# A nanobody against an archaeal adenylyltransferase

Our target is a protein adenylyltransferase from Archaea, possibly a single domain of it: MKNLEKVEKILKKHKNYLRNKFYIEKIGVFGSYSKGTQKSKSDIDIFVEFYHPIGWKFFTLKEFLENILRMKVDLATKNSLRPQMKEDVLKDVIYV

Our starting binder is a nanobody: QVQLVESGGGSAQPGGSLRLSCAVSGSISSSFFIGWFRQAPGKQRELVARIFSGTDFINYADSVKGRFTISRDNGWNTVYLQSNSLKPEDSAVYYCNVKDFPDYPPYGIDYWGQGTQVTVSS

Predicted starting complex, target first:
């Protein structure tokens, strides 16, 4: 079982790779893992902002993150968030 | 086409060691995971150890941490699993695996070797 600290360490180790390969400007954790209410089988909610359009490599990014974290990943961007949730999600993100 | 050929399997006594090798040939991108999975009869295939080519980040299964060491040569032509302090629970078919993440589709492609048997007697 991973906690937020372990997830942050892994993401930080891959930050340059993520920036260069997937054009990531910002990456962070939100939802249950950012609040410490996760269960052992919970998906992890990851928020990303890109500095360049990624296109369909977005699905590759999701799979890549699942492989380095060994967890199911729910990947979100500003555009993928419903307007009603956007403010709450952005307040909760813990960026790495 | 990627081909993976395992070797180094066999029998060991409890507490013994085996070194597995995986010879890698074919075209792989610069971004891939490479390592070892294992499967005992009646069980699901499980990760043993894996390296990410882009960062040398290594995952180990909790059950092998401190006993097994994954390594590779400089060219990624061979990946090794040094398996120390072997236990009967380590008995399984060990598979070499590459998961390739090229810049263009298809992404996340798995390649598997044919497997090598490891048997730890008691």
């Amino acid at each position: 079982m991973k906690n937020l600290e372990k997830v942050e360490k892994i993401l930080k180790k891959h930050k340059n790779y993520l920036r260069n390969k997937f054009y990531i400007e910002k990456i962070g954790v939100f939802g249950s893992y950012s609040k410490g209410t996760q269960k052992s089988k919970s998906d992890i909610d990851i928020f990303v902002e890109f500095y360049h359009p990624i296109g369909w490599k977005f699905f590759t990014l999701k799979e890549f993150l699942e492989n380095i974290l060994r967890m199911k990943v729910d990947l979100a961007t500003k555009n993928s968030l419903r307007p009603q949730m956007k403010e709450d999600v952005l307040k909760d993100v813990i960026y790495v | 086409q990627v081909q993976l050929v395992e070797s180094g399997g066999g029998s060991a006594q409890p507490g013994g060691s085996l070194r597995l090798s995986c010879a890698v040939s074919g075209s792989i991108s610069s971004s891939f995971f490479i390592g070892w999975f294992r499967q005992a009869p009646g069980k699901q295939r499980e990760l043993v150890a894996r390296i990410f080519s882009g960062t040398d980040f290594i995952n180990y299964a909790d059950s092998v941490k401190g006993r097994f060491t994954i390594s590779r040569d400089n060219g990624w032509n061979t990946v090794y699993l040094q398996s120390n302090s072997l236990k009967p629970e380590d008995s399984a078919v060990y598979y070499c695996n590459v998961k390739d993440f090229p810049d263009y589709p298809p992404y996340g492609i798995d390649y598997w070797g044919q497997g090598t048997q490891v048997t730890v007697s008691s």

The site is mostly helical. The target presents I10, K13, H14, Y17 and K21 along one stretch, W56, K57, T60, E63, F64, N67 and I68 along another, and R70 in a loop. Numbering runs sequentially along each chain, with no antibody scheme.

Every structure here is a prediction, and every outcome is computed from the modelled interface rather than measured. We compare each variant with the template, meaning the best design so far.

## 1. Y104->N

We begin in CDR3, where Y104->N ranks worse than the starting design. Neither the tyrosine nor the asparagine keeps a steady contact with the target, so the contacts leave this result unexplained. We keep Y104.

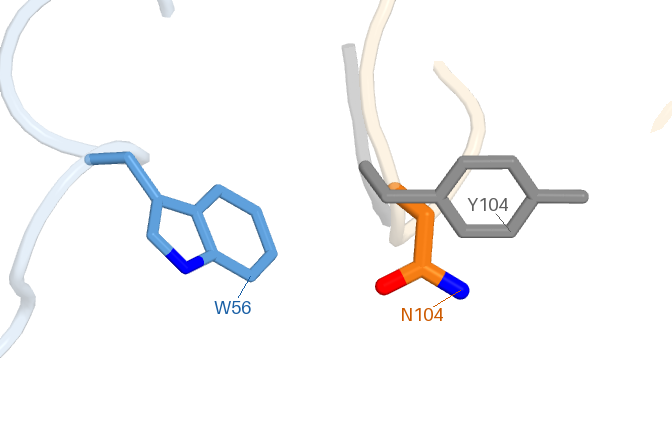
Y104->N near target W56, with the old side chain gray, the new one orange and target residues blue, as in all the close-ups. These views use one predicted model apiece and draw its polar contacts as dashes; some don't hold up in repeat predictions, and the text doesn't count them.

## 2. D56->G

With D56->G in CDR2, predicted binding is essentially unchanged. The aspartate has no lasting partner, and the glycine only grazes target K13. This acidic side chain appears to contribute little, and the template stays as it is.

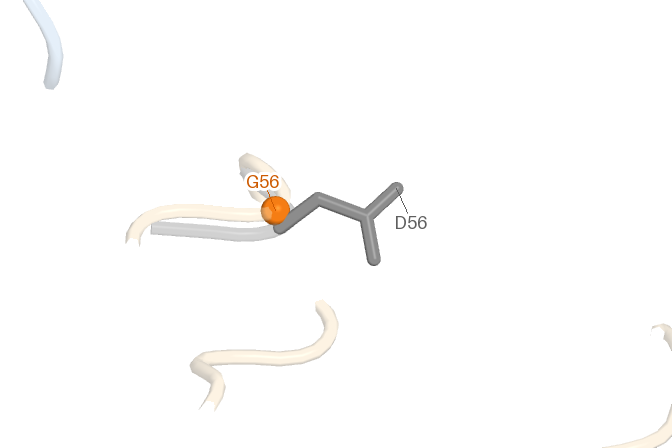
D56->G, with no target residue close enough to be drawn.

## 3. N59->Q

N59->Q, also in CDR2, scores above the template. The asparagine rests against target R70. Glutamine preserves that contact and adds hydrogen bonds to the backbone of target N67 and I68, while binder F57 now packs against I68. The extra methylene probably brings the amide within reach of that backbone. We carry Q59 forward.

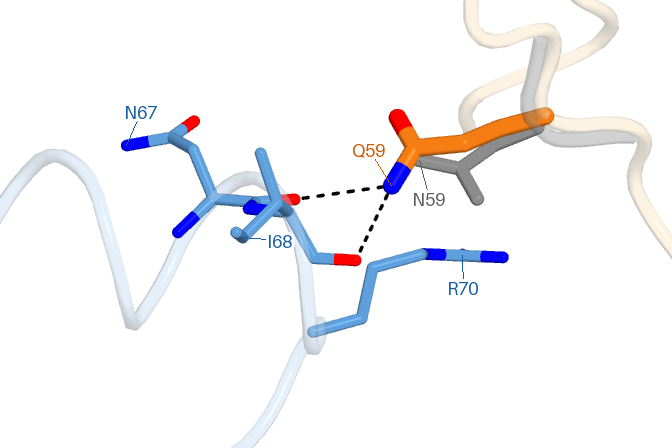
N59->Q with target N67, I68 and R70.

## 4. S31->D

In CDR1, S31->D ranks level with the template. Like serine, aspartate lies against target Y17 and hydrogen-bonds to it, and it also forms a salt bridge with target K21. Why no gain? Perhaps the new attraction only repays the cost of taking water away from the charges. S31 stays.

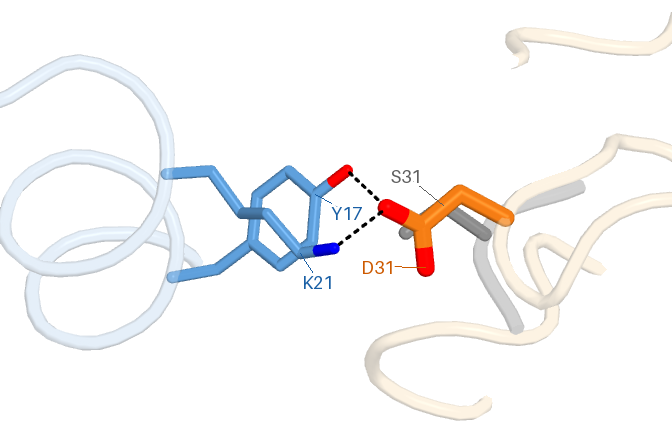
S31->D with target Y17 and K21.

## 5. P105->S

P105->S in CDR3 ranks far worse. The proline sits against target W56, whereas the serine variant cannot be placed on the target with confidence. Proline both offers a nonpolar ring and restricts the backbone, and either loss could matter. We retain P105.

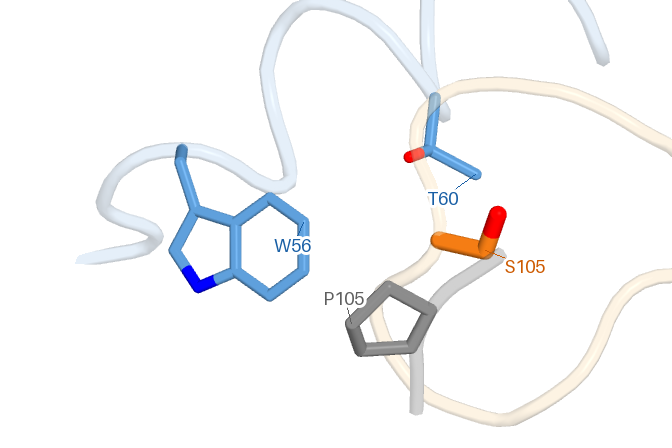
P105->S, laid onto the template's pose, with target W56 and T60.

## 6. G108->A

Predicted binding is improved by G108->A in CDR3. Both residues merely brush target E63, so we look elsewhere. Binder P106 now packs against target W56 and K57, and binder R50 against target N67. Meanwhile binder P105 leaves W56, and binder Y107 leaves W56 and T60.

Alanine allows fewer backbone shapes than glycine, and may settle the loop into a better fit. A108 joins Q59 in the template.

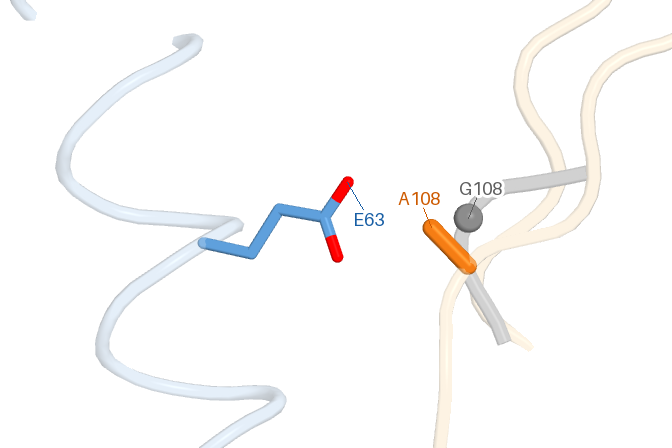
G108->A with target E63.

## 7. F52->V

Back in CDR2, F52->V scores far below the template. The phenylalanine nestles among target H14, Y17 and F64, while valine makes only glancing contact with H14, F64 and I68.

Binder S31 and F101 gain contacts with target K21, but binder F57, F101 and P106 lose packing, and binder D110 comes close to the like charge of target E63. Valine seems too small to fill this aromatic pocket, so F52 remains.

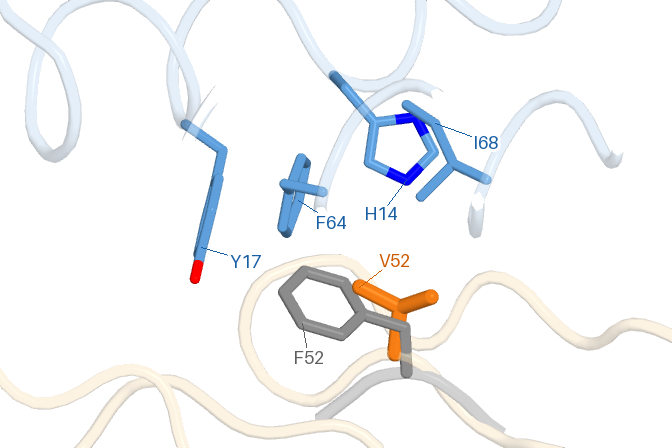
F52->V with target H14, Y17, F64 and I68.

## 8. F52->Y

F52->Y greatly reduces predicted binding. Where phenylalanine packs against target H14, Y17 and F64, the tyrosine variant yields no reliable pose. The only addition is a hydroxyl, which may lack room or a hydrogen-bonding partner. Evidently a ring alone is not enough, and we keep F52.

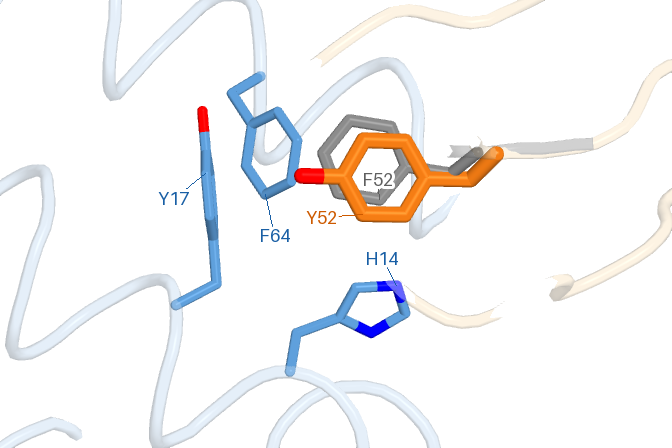
F52->Y with target H14, Y17 and F64.

## 9. A108->S

A108->S in CDR3 scores about the same as the template. Serine turns alanine's faint contact with target E63 into a hydrogen bond, and binder Y107 packs against target K57 and T60. In exchange, binder P106 gives up W56, K57 and its backbone hydrogen bond to T60. The gains and losses appear to cancel, and A108 stays.

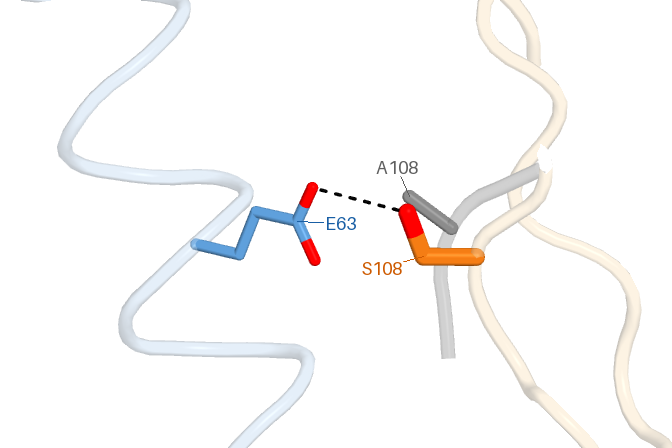
A108->S with target E63.

## 10. T55->L

The CDR2 substitution T55->L ranks worse. Threonine both touches target H14 and hydrogen-bonds to it. Leucine packs against H14 and K13, but its side chain cannot make that bond.

Elsewhere, the backbone of binder F101 gains a hydrogen bond to target K21, binder P106 leaves target K57, and binder D110 approaches target E63. Extra nonpolar contact seems a poor trade for the hydroxyl, so we keep T55.

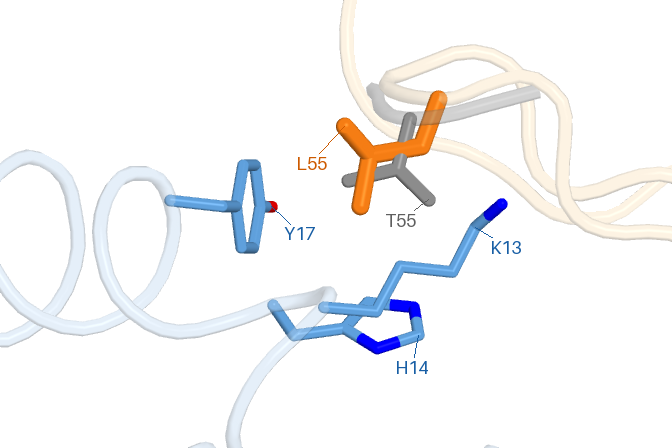
T55->L with target K13, H14 and Y17.

## 11. S31->W

With S31->W in CDR1, predicted binding is sharply reduced. Tryptophan still packs against target Y17, but serine's hydrogen bond disappears and the pose shifts. Binder F101 loses target E63, and binder P106 loses target K57. Since aspartate is tolerated here, the position probably suits a small polar side chain. S31 stays.

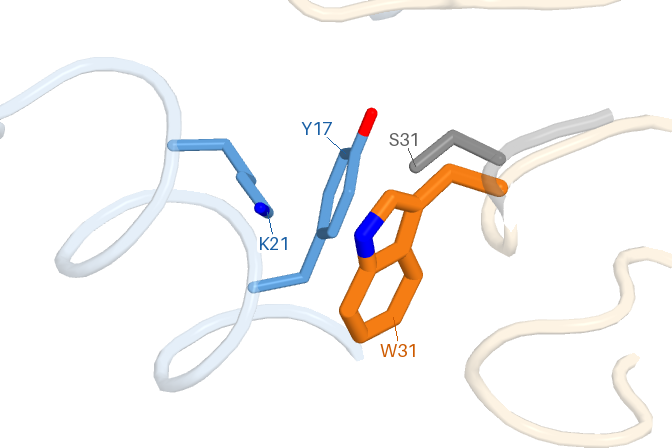
S31->W with target Y17 and K21.

## 12. F101->S

F101->S in CDR3 ranks far below the template. The phenylalanine spans target T60, E63 and F64, and with serine the prediction finds no convincing placement. A short polar side chain presumably cannot cover that face of the helix. We retain F101.

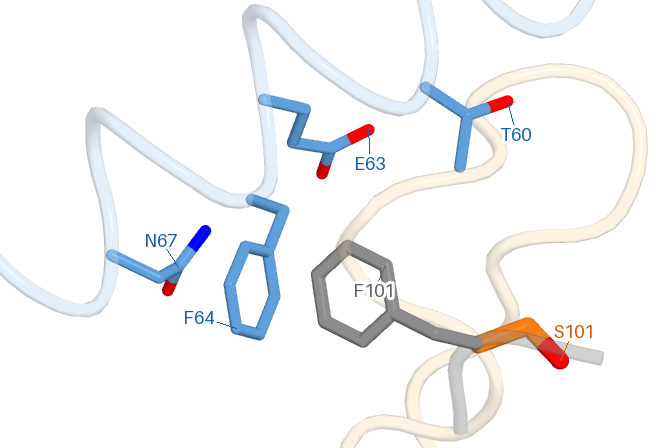
F101->S, laid onto the template's pose, with target T60, E63, F64 and N67.

## 13. P106->A

The variant carrying P106->A in CDR3 ranks much worse. Alanine keeps proline's packing against target W56 and the backbone hydrogen bond to target T60. It loses target K57, and binder R50 stops packing against target N67.

Those changes look modest for such a drop, especially as A108->S also loses the P106 contact with K57 at no net cost. Proline's rigidity may be what counts, and P106 stays.

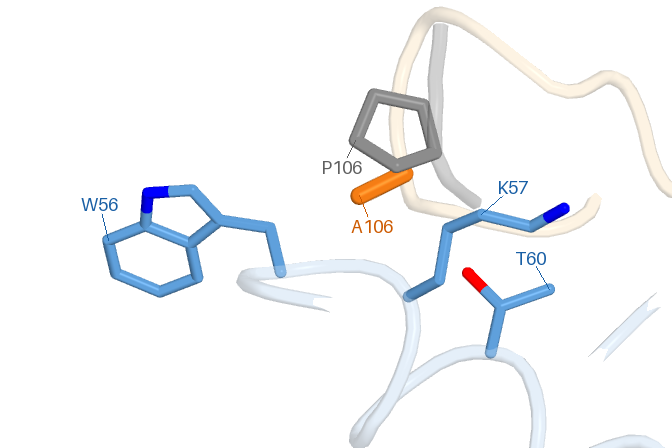
P106->A with target W56, K57 and T60.

## 14. F52->L

Predicted binding is greatly reduced by F52->L in CDR2. Phenylalanine's packing against target H14, Y17 and F64 gives way to a complex with no dependable pose. Leucine is hydrophobic, but branched rather than flat. Taken with valine and tyrosine, this suggests a pocket that selects closely for phenylalanine's size and shape. We keep F52.

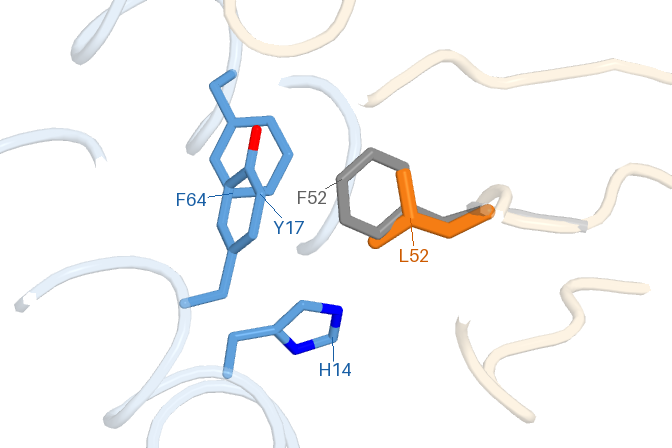
F52->L, laid onto the template's pose, with target H14, Y17 and F64.

## 15. G54->Q

G54->Q in CDR2 leaves the ranking about where it is. Glycine scarcely reaches target Y17, while glutamine packs against it. The backbone of binder F101 gains a hydrogen bond to target K21, and binder P106 loses target K57. There seems to be room for a side chain but no net benefit, so G54 remains.

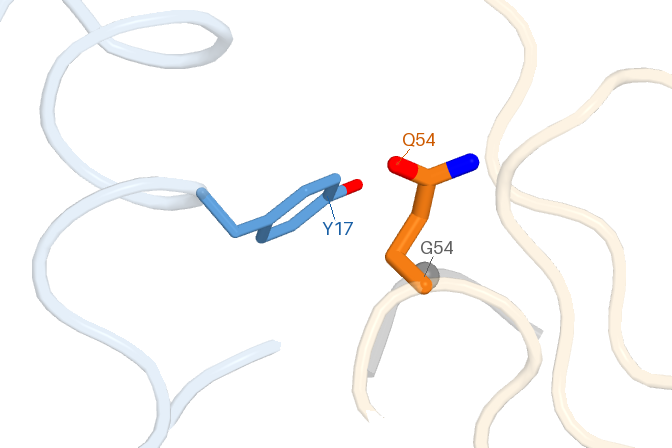
G54->Q with target Y17.

## 16. F33->W

In CDR1, F33->W scores far below the template. Phenylalanine fits against target F64, N67 and I68, but the tryptophan variant has no trustworthy pose. The larger ring system probably crowds a snug space. F33 stays.

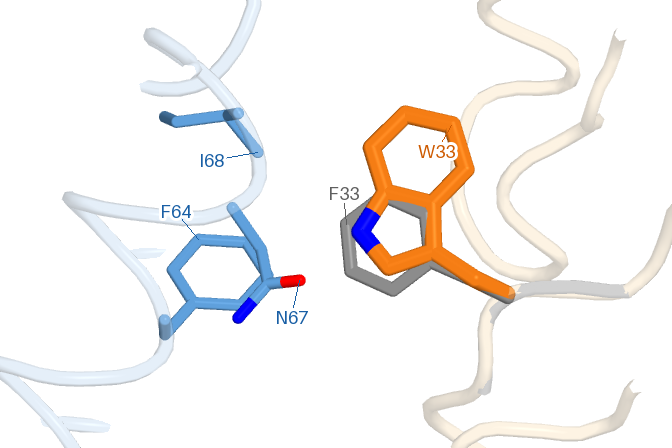
F33->W, laid onto the template's pose, with target F64, N67 and I68.

## What this target wants

The best design overall carries N59->Q and G108->A. It ranks far better than the start, and its interface is predicted with confidence: QVQLVESGGGSAQPGGSLRLSCAVSGSISSSFFIGWFRQAPGKQRELVARIFSGTDFIQYADSVKGRFTISRDNGWNTVYLQSNSLKPEDSAVYYCNVKDFPDYPPYAIDYWGQGTQVTVSS

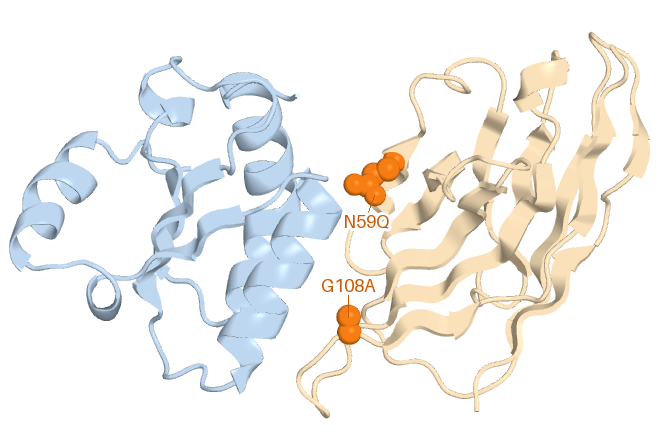
The whole final complex, with the target pale blue, the binder pale orange and the side chains that differ from the start as orange spheres.

The predictions favor phenylalanine at binder positions 33, 52 and 101, gathered around target F64. Around that core, they favor a small polar residue at 31 for target Y17, threonine at 55 for target H14, and glutamine at 59 to reach the backbone of target N67 and I68. In CDR3, they favor keeping Y104 and both prolines, with alanine or serine at 108.

Other modelled contacts go untested by substitution. Binder F57 covers target I10, K13, H14 and I68, binder L47 meets target R70, and binder R50 hydrogen-bonds to target N67. Binder K99 pairs with target E63, and binder D103 with target K21 and K57.

The predictions argue against resizing the core rings or adding a hydroxyl at 52, loosening the prolines, and swapping the small hydrogen-bonding residues at 31 and 55 for bulky hydrophobic ones. They favor substitutions that preserve this fit, since an added contact alone does not reliably improve the ranking.